Student: What surface does this minibinder cover on its target, the Se/S carrier protein-like domain-containing protein from Bacillota?

Target: MTLYIKVGSITNAQRSQRSLRQKGYKSIIKKLENPSPQDGCGYMVVVNTYTEEPISILIKEGIQIRGVERK

Starting binder: HALSRLTREERERFLNLISIILEIMSELIKRGEATREDLERQLNQAVDVFEEEYPDRPEAVEAAKEIVREILNA

The two are predicted to dock like this:
């Protein structure tokens, strides 16, 4: 399963990637091509996982979650 | 009646976001890793995100706030 976690800013995406790495999750930062206002600047963190633990990690770090897609 | 004041698109966008928050926060609270105050903060942030998407729809934002109040009073 791949999680696409929308976090808005590049600063939030970088914080997210660092926090996930500290917990053993590899992630990449991507930018949406046509972000909506809800997406902010449109940055997201992409994580391959079979659990939703990455989302809970980011919530506990105080990162605003603007959306999640599961593929 | 709060859901009836949202369009189908607005309902889908808002409910998808808060369902993820509720799923995660419920587990964290059950495990003693978060509080209901943390849940309230996350749900209020979701309303802020929704308002950014629909800045010209104050009645939709008020409906979203009412949904959050109902969740927090449950």
């Amino acid at each position: 399963m791949t999680l696409y976690i929308k976090v808005g800013s590049i600063t939030n995406a970088q914080r997210s990637q660092r926090s996930l790495r500290q917990k053993g999750y590899k992630s990449i930062i991507k930018k949406l091509e046509n972000p909506s206002p809800q997406d902010g600047c449109g940055y997201m963190v992409v994580v391959n996982t079979y659990t939703e633990e990455p989302i809970s990690i980011l919530i506990k770090e105080g990162i605003q979650i603007r959306g999640v897609e599961r593929k | 009646h709060a859901l009836s004041r949202l369009t189908r698109e607005e309902r889908e966008r808002f409910l998808n976001l808060i369902s993820i928050i509720l799923e995660i926060m419920s587990e964290l609270i059950k495990r003693g890793e978060a509080t209901r105050e943390d849940l309230e903060r996350q749900l209020n942030q979701a309303v802020d995100v929704f308002e950014e998407e629909y800045p010209d729809r104050p009645e939709a934002v008020e409906a979203a706030k009412e949904i959050v109040r109902e969740i927090l009073n449950a």

Tutor: Its two helices lie across a target helix, the neighbouring strand and a loop. The target offers a hydrophobic patch of Ile55, Ile59 and Val68, bordered by charged residues such as Glu52, Lys60, Arg66 and Arg70. All structures and binding effects here are computed estimates that experiments would have to confirm.

Student: The first trial mutates the binder with Glu23→Asp/Leu28→Ala/Glu53→Asp. Glu23 pairs with target Arg70 near target Glu52, Leu28 rests on target Ser56 and Lys60, and Glu53 meets target Gln38. What is the predicted effect on binding?

Tutor: Strongly negative. The variant has no reliable placement, so its contacts are unknown. All three side chains shrink, which may leave them short of their partners.

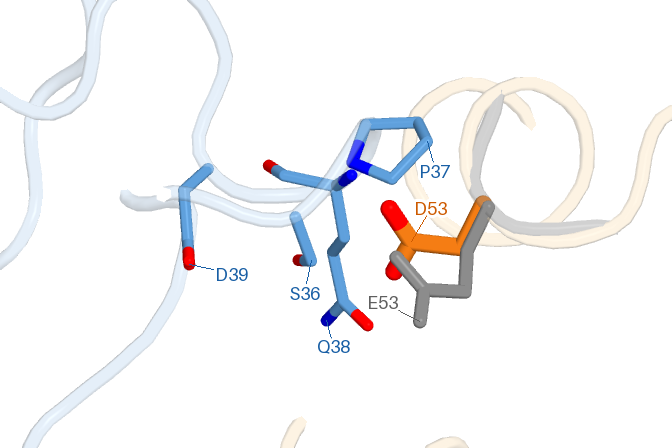
Glu53→Asp, overlaid on the earlier pose near target Gln38 and Asp39, with the old side chain gray, the new one orange and target residues blue. The close-ups each come from a single predicted structure, whose polar contacts are dashed; the text follows the consensus of the predictions, so the two can differ.

Student: Ile24 sits on target Ile55, Ser56 and Ile59, and binder Glu52 pairs with target Arg66. Does Ile24→Tyr/Leu28→Glu/Glu52→Gln make a weaker binder?

Tutor: Yes, it is predicted to be weaker, with an uncertain pose. Tyrosine may crowd the target helix, while glutamate replaces a hydrophobic contact with a charge.

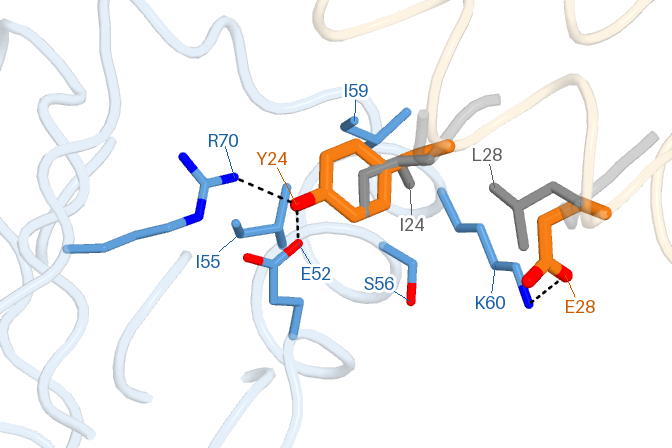
Ile24→Tyr/Leu28→Glu beside target Ile55, Ser56, Ile59 and Lys60.

Student: Leu17 grazes the target strand, Glu33 pairs with target Lys60, and Val49 lies against target Gln64 and Arg66. Where does Leu17→Glu/Glu33→Ala/Val49→Glu land relative to the starting design?

Tutor: Far below it in the predictions, again without a dependable pose. Acids at two hydrophobic positions may be costly to shield from water, and alanine cannot form a salt bridge.

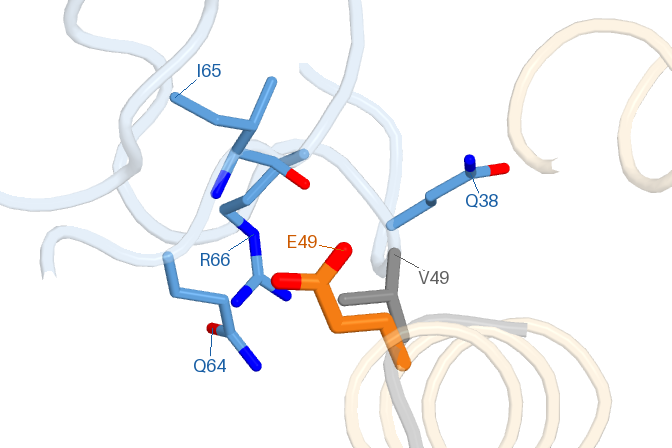
Val49→Glu, overlaid on the earlier pose near target Gln64 and Arg66.

Student: Ile20 covers target Ile55 and Val68, and Leu28 meets the target helix. Does Ile20→Ser/Leu28→Ala weaken or strengthen the grip?

Tutor: It weakens the modelled grip, and no clear binding arrangement emerges. Both mutations strip away hydrophobic surface, a plausible cause.

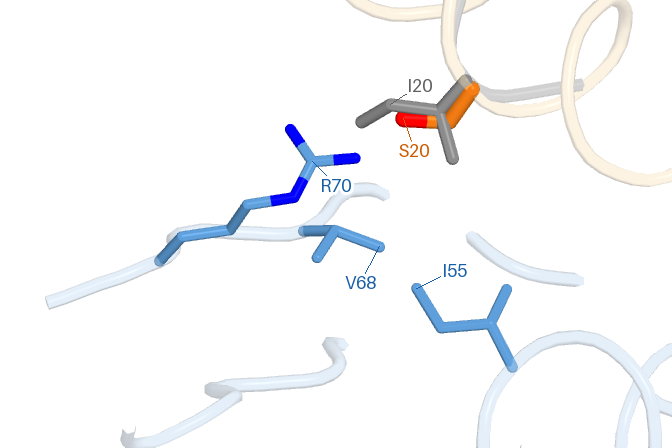
Ile20→Ser, overlaid on the earlier pose near target Ile55 and Val68.

Student: Glu23 lies between the target's Glu52 and Arg70, while Asp38 has no lasting target contact. Is Glu23→Arg/Asp38→Glu likely to gain or lose affinity?

Tutor: It is predicted to gain a great deal, and becomes the current lead. Arg23 forms a salt bridge with target Glu52, though it now sits near the like-charged Arg70. Binder Arg13 pairs with target Asp39, close to target Lys6, and Leu17 settles against target Ile65. Glu38 stays clear of the target, so the charge reversal is the likelier cause, although it is not tested alone.

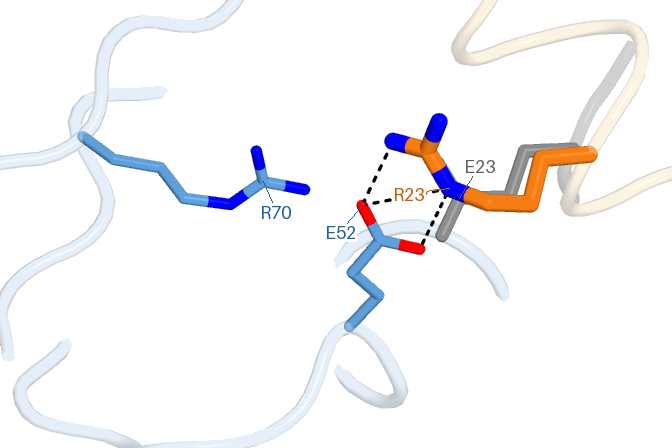
Glu23→Arg with target Glu52 and Arg70.

Student: Building on that, consider Ile24→Ala/Glu27→Arg/Glu53→Asp. Ile24 contacts the target helix, Glu27 has no steady partner, and binder Glu53 touches target Gln38 near the acidic Asp39. Is binding tightened or loosened?

Tutor: Tightened, by the look of the prediction, making this the current lead. Ala24 keeps target Ile55 and Ser56 and adds a backbone hydrogen bond to Ser56, perhaps because its small size allows a closer approach. Arg27 brushes target Glu53 and Ser56, while binder Arg31 pairs with that glutamate. Binder Asp53 keeps Gln38 and bridges to target Arg66. The credit cannot be divided among them.

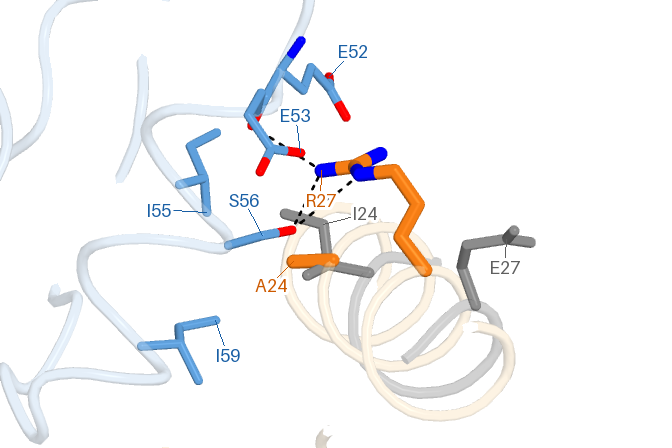
Ile24→Ala/Glu27→Arg facing target Glu53, Ile55 and Ser56.

Student: Ile20 covers the hydrophobic patch, Arg23 pairs with target Glu52, and Arg27 skims the target helix. What does Ile20→Leu/Arg23→Lys/Arg27→Gln do to predicted binding?

Tutor: The effect is strongly negative. Leu20 and Lys23 keep the same main partners, but Gln27 loses touch. Binder Asn16 also loses its hydrogen bond to the target's Val68 backbone, and Leu17 leaves target Ile65. Even conservative swaps may shift how the helix sits.

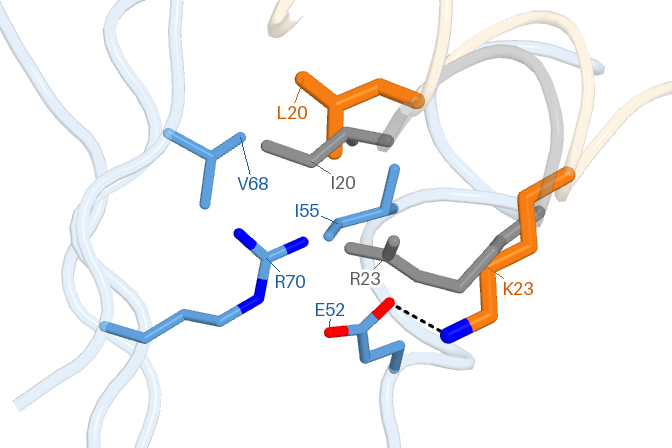
Ile20→Leu/Arg23→Lys near target Glu52, Ile55 and Val68.

Student: Leu17 rests on target Ile65 and Arg66, Val49 on Gln64 and Arg66, and Arg27 is at the rim. Does Leu17→Trp/Arg27→His/Val49→Leu give a weaker binder?

Tutor: Yes, a much weaker one in the prediction. Trp17 reaches target Ile65 and Val68, His27 grazes Ser56, and Leu49 keeps only Arg66. The salt bridges from binder Arg13 and Arg31 disappear, as does Asn16's hydrogen bond, suggesting that added bulk displaces the binder.

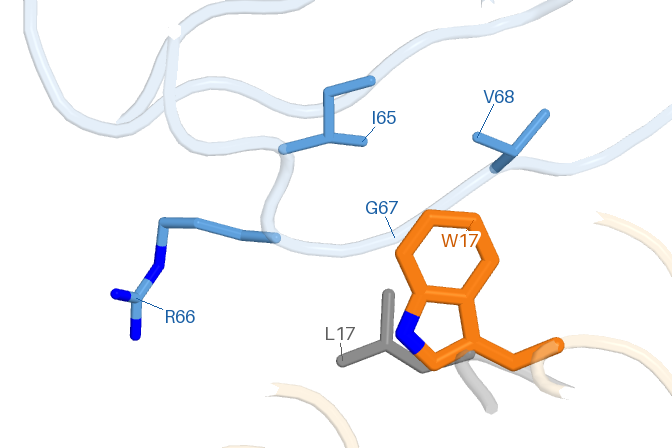
Leu17→Trp beside target Ile65, Arg66 and Val68.

Student: Arg27 lies by target Glu53, and Val49 by target Gln64 and Arg66. Where does Arg27→Glu/Val49→Ile land against the current lead?

Tutor: Its computed binding is far below. Glu27 finds no partner, Ile49 retains only Gln64, and binder Arg13 trades target Asp39 for the Arg66 backbone. An acid may be unwelcome near target Glu53, or isoleucine may fit poorly.

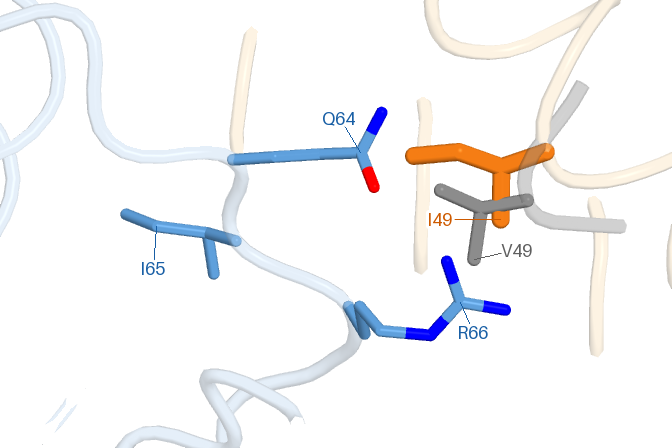
Val49→Ile with target Gln64, Ile65 and Arg66.

Student: Ile20 and Leu28 both lie against the target, whereas Ser26 has no regular contact. Does Ile20→Ala/Ser26→Arg/Leu28→Ala weaken or strengthen the hold?

Tutor: It weakens the predicted hold. Ala20 keeps target Val68 but loses Ile55, and neither Arg26 nor Ala28 engages the target. The polar links from binder Asn16 and Arg31 go too. Alanine is probably too short at 20 and 28.

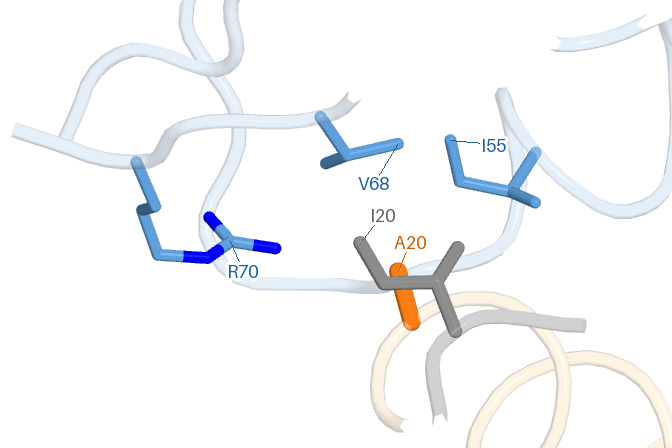
Ile20→Ala near target Ile55 and Val68.

Student: Take Ile20→Met/Arg23→Trp/Arg27→Thr, replacing the contact with target Ile55 and Val68 and both arginines near the target's acids. Is affinity likely to rise or fall?

Tutor: It is predicted to fall sharply. Met20 adds target Ile65, but Trp23 only leans on target Glu52, and Thr27 just reaches Ser56. Binder Arg13 also leaves target Asp39. The extra hydrophobic contact apparently cannot replace the lost charge pairing.

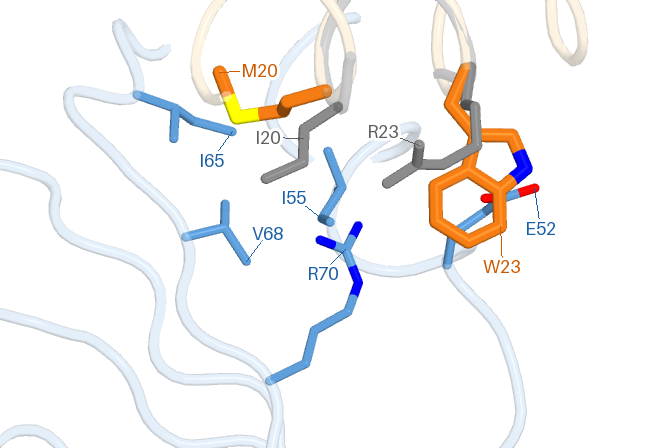
Ile20→Met/Arg23→Trp among target Glu52, Ile55, Ile65 and Val68.

Student: Arg23 bridges to target Glu52, Gln45 brushes target Gln64, and Tyr54 lies on target Gln38. With Arg23→Asp/Gln45→Asn/Tyr54→Trp, is binding tightened or loosened?

Tutor: Greatly loosened, going by the prediction. Asn45 gains a hydrogen bond to Gln64, but Trp54 hardly reaches Gln38, and Ala24 loses its bond to target Ser56. Asp23 puts a negative charge beside target Glu52, so repulsion probably contributes.

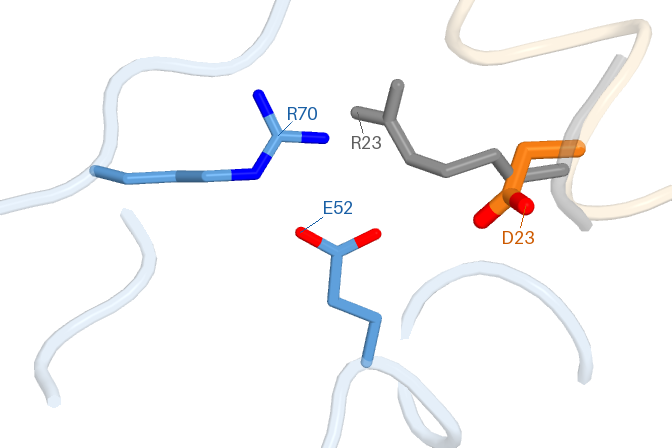
Arg23→Asp with target Glu52 and Arg70.

Student: The binder's Glu52 and Asp53 both pair with target Arg66, and Asp53 also touches target Gln38. What is the expected effect of Glu52→Ser/Asp53→Ser?

Tutor: About neutral, so the current lead stays. Ser52 hydrogen-bonds to Arg66, and Ser53 to the backbone of Gln38, which it still rests against. These bonds may compensate, as salt bridges exposed to water often add little.

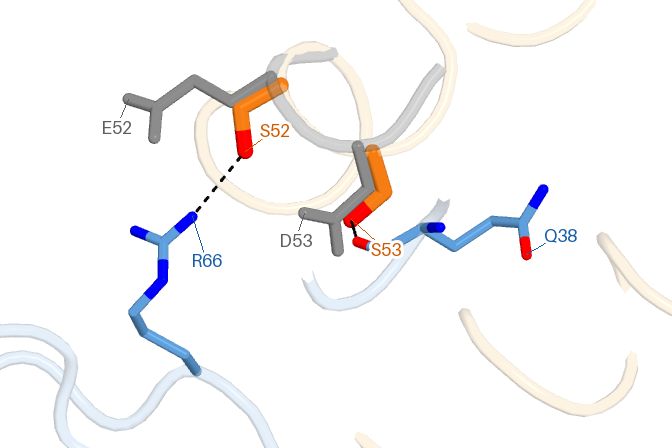
Glu52→Ser/Asp53→Ser beside target Gln38 and Arg66.

Student: Does Arg23→Gln/Asp53→Glu, changing the partner of target Glu52 and a partner of target Arg66, make a weaker binder?

Tutor: Yes, predicted binding is much weaker. Binder Glu53 keeps both Gln38 and Arg66, but Gln23 only skims target Glu52 and Arg70. Binder Arg13 loses target Asp39, and Asn16 loses target Val68. The missing positive charge at 23 is the more obvious suspect.

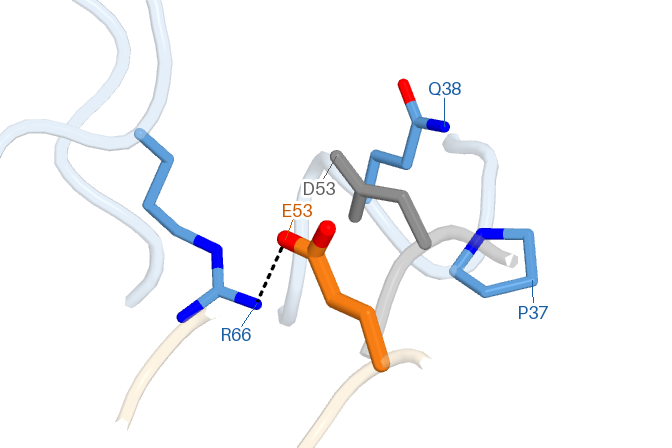
Asp53→Glu near target Pro37, Gln38 and Arg66.

Student: Arg23 holds target Glu52, Glu33 now only grazes target Lys60, and Val49 meets target Gln64 and Arg66. Where does Arg23→Glu/Glu33→Met/Val49→Phe land?

Tutor: Far below the current lead in predicted binding, with no trustworthy pose. An acid returns to the position facing target Glu52, and phenylalanine may be too large for valine's space.

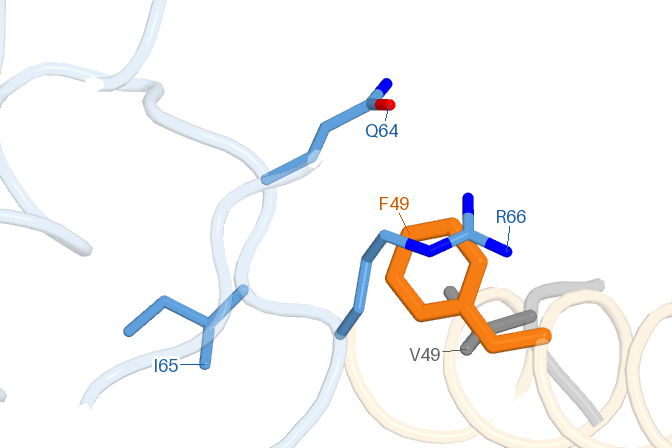
Val49→Phe, with target Gln64, Ile65 and Arg66.

Student: Glu9 lightly touches target Gln38, Leu17 sits on target Ile65 and Arg66, and Met25 brushes target Ile59. Does Glu9→Ala/Leu17→Gln/Met25→Ala weaken or strengthen the grip?

Tutor: It greatly weakens the modelled grip. Ala9 loses contact, Ala25 still brushes Ile59, and Gln17 only skims the strand, while Asn16's hydrogen bond disappears. A polar side chain probably substitutes poorly for leucine here, though the trial does not isolate it.

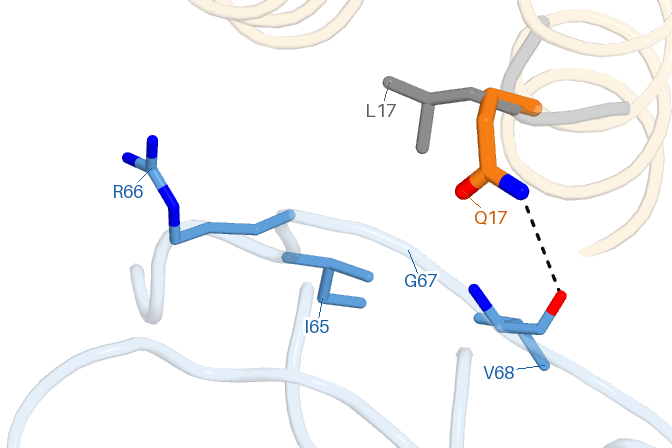
Leu17→Gln along target Ile65, Arg66, Gly67 and Val68.

Student: Arg13 pairs with target Asp39 near Lys6, Arg27 skims target Glu53 and Ser56, and Leu28 rests on Ser56 and Lys60. Should Arg13→Gly/Arg27→Lys/Leu28→Ile gain or lose affinity?

Tutor: It is expected to lose affinity. Ile28 adds target Ile59, but Gly13 and Lys27 have no steady partners, and Ala24's backbone bond goes. Glycine removes a salt bridge and may also destabilize the helix.

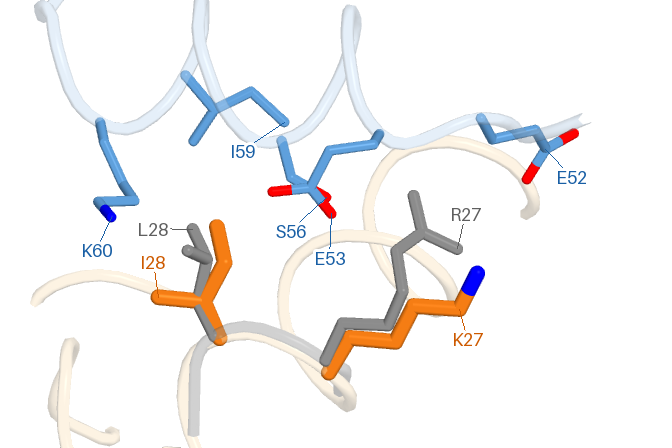
Arg27→Lys/Leu28→Ile facing target Glu53, Ser56, Ile59 and Lys60.

Student: Which design comes out best overall?

Tutor: The one carrying Glu23→Arg/Ile24→Ala/Glu27→Arg/Asp38→Glu/Glu53→Asp. Its predicted binding is far better than the starting design's, and its interface is modelled with confidence.

Final binder: HALSRLTREERERFLNLISIILRAMSRLIKRGEATREELERQLNQAVDVFEEDYPDRPEAVEAAKEIVREILNA

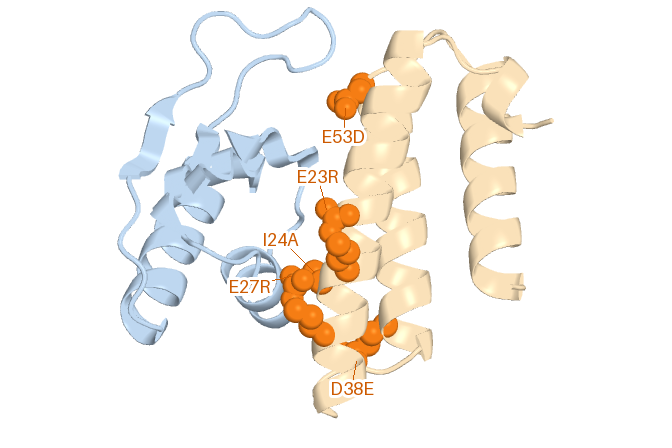
The final complex, with the target pale blue, the binder pale orange and side chains that differ from the start as orange spheres.

Student: So what does this target want from a binder?

Tutor: Because the mutations come in groups, each preference is an inference. The predictions favor medium-sized hydrophobic residues along the binder's first helix: Leu17 against target Ile65, Ile20 over Ile55 and Val68, and Leu28 against Ser56 and Lys60. Between them, a small Ala24 suits the close approach to Ser56, and Asn16 bonds to the target strand's backbone.

They also favor arginines facing the target's acids, with Arg23 at Glu52, Arg13 at Asp39, and Arg31 and the more loosely placed Arg27 near Glu53. On the binder's second helix, Gln42 covers target Ile59 and a compact Val49 fits against Gln64 and Arg66. Binder positions 52 and 53 accept either acids or serines, next to Tyr54 on target Gln38.

The changes to avoid, on these predictions, are acids at binder positions 23 and 27, polar residues at 17, shrinking 20 or 28, and extra bulk at 17 or 49.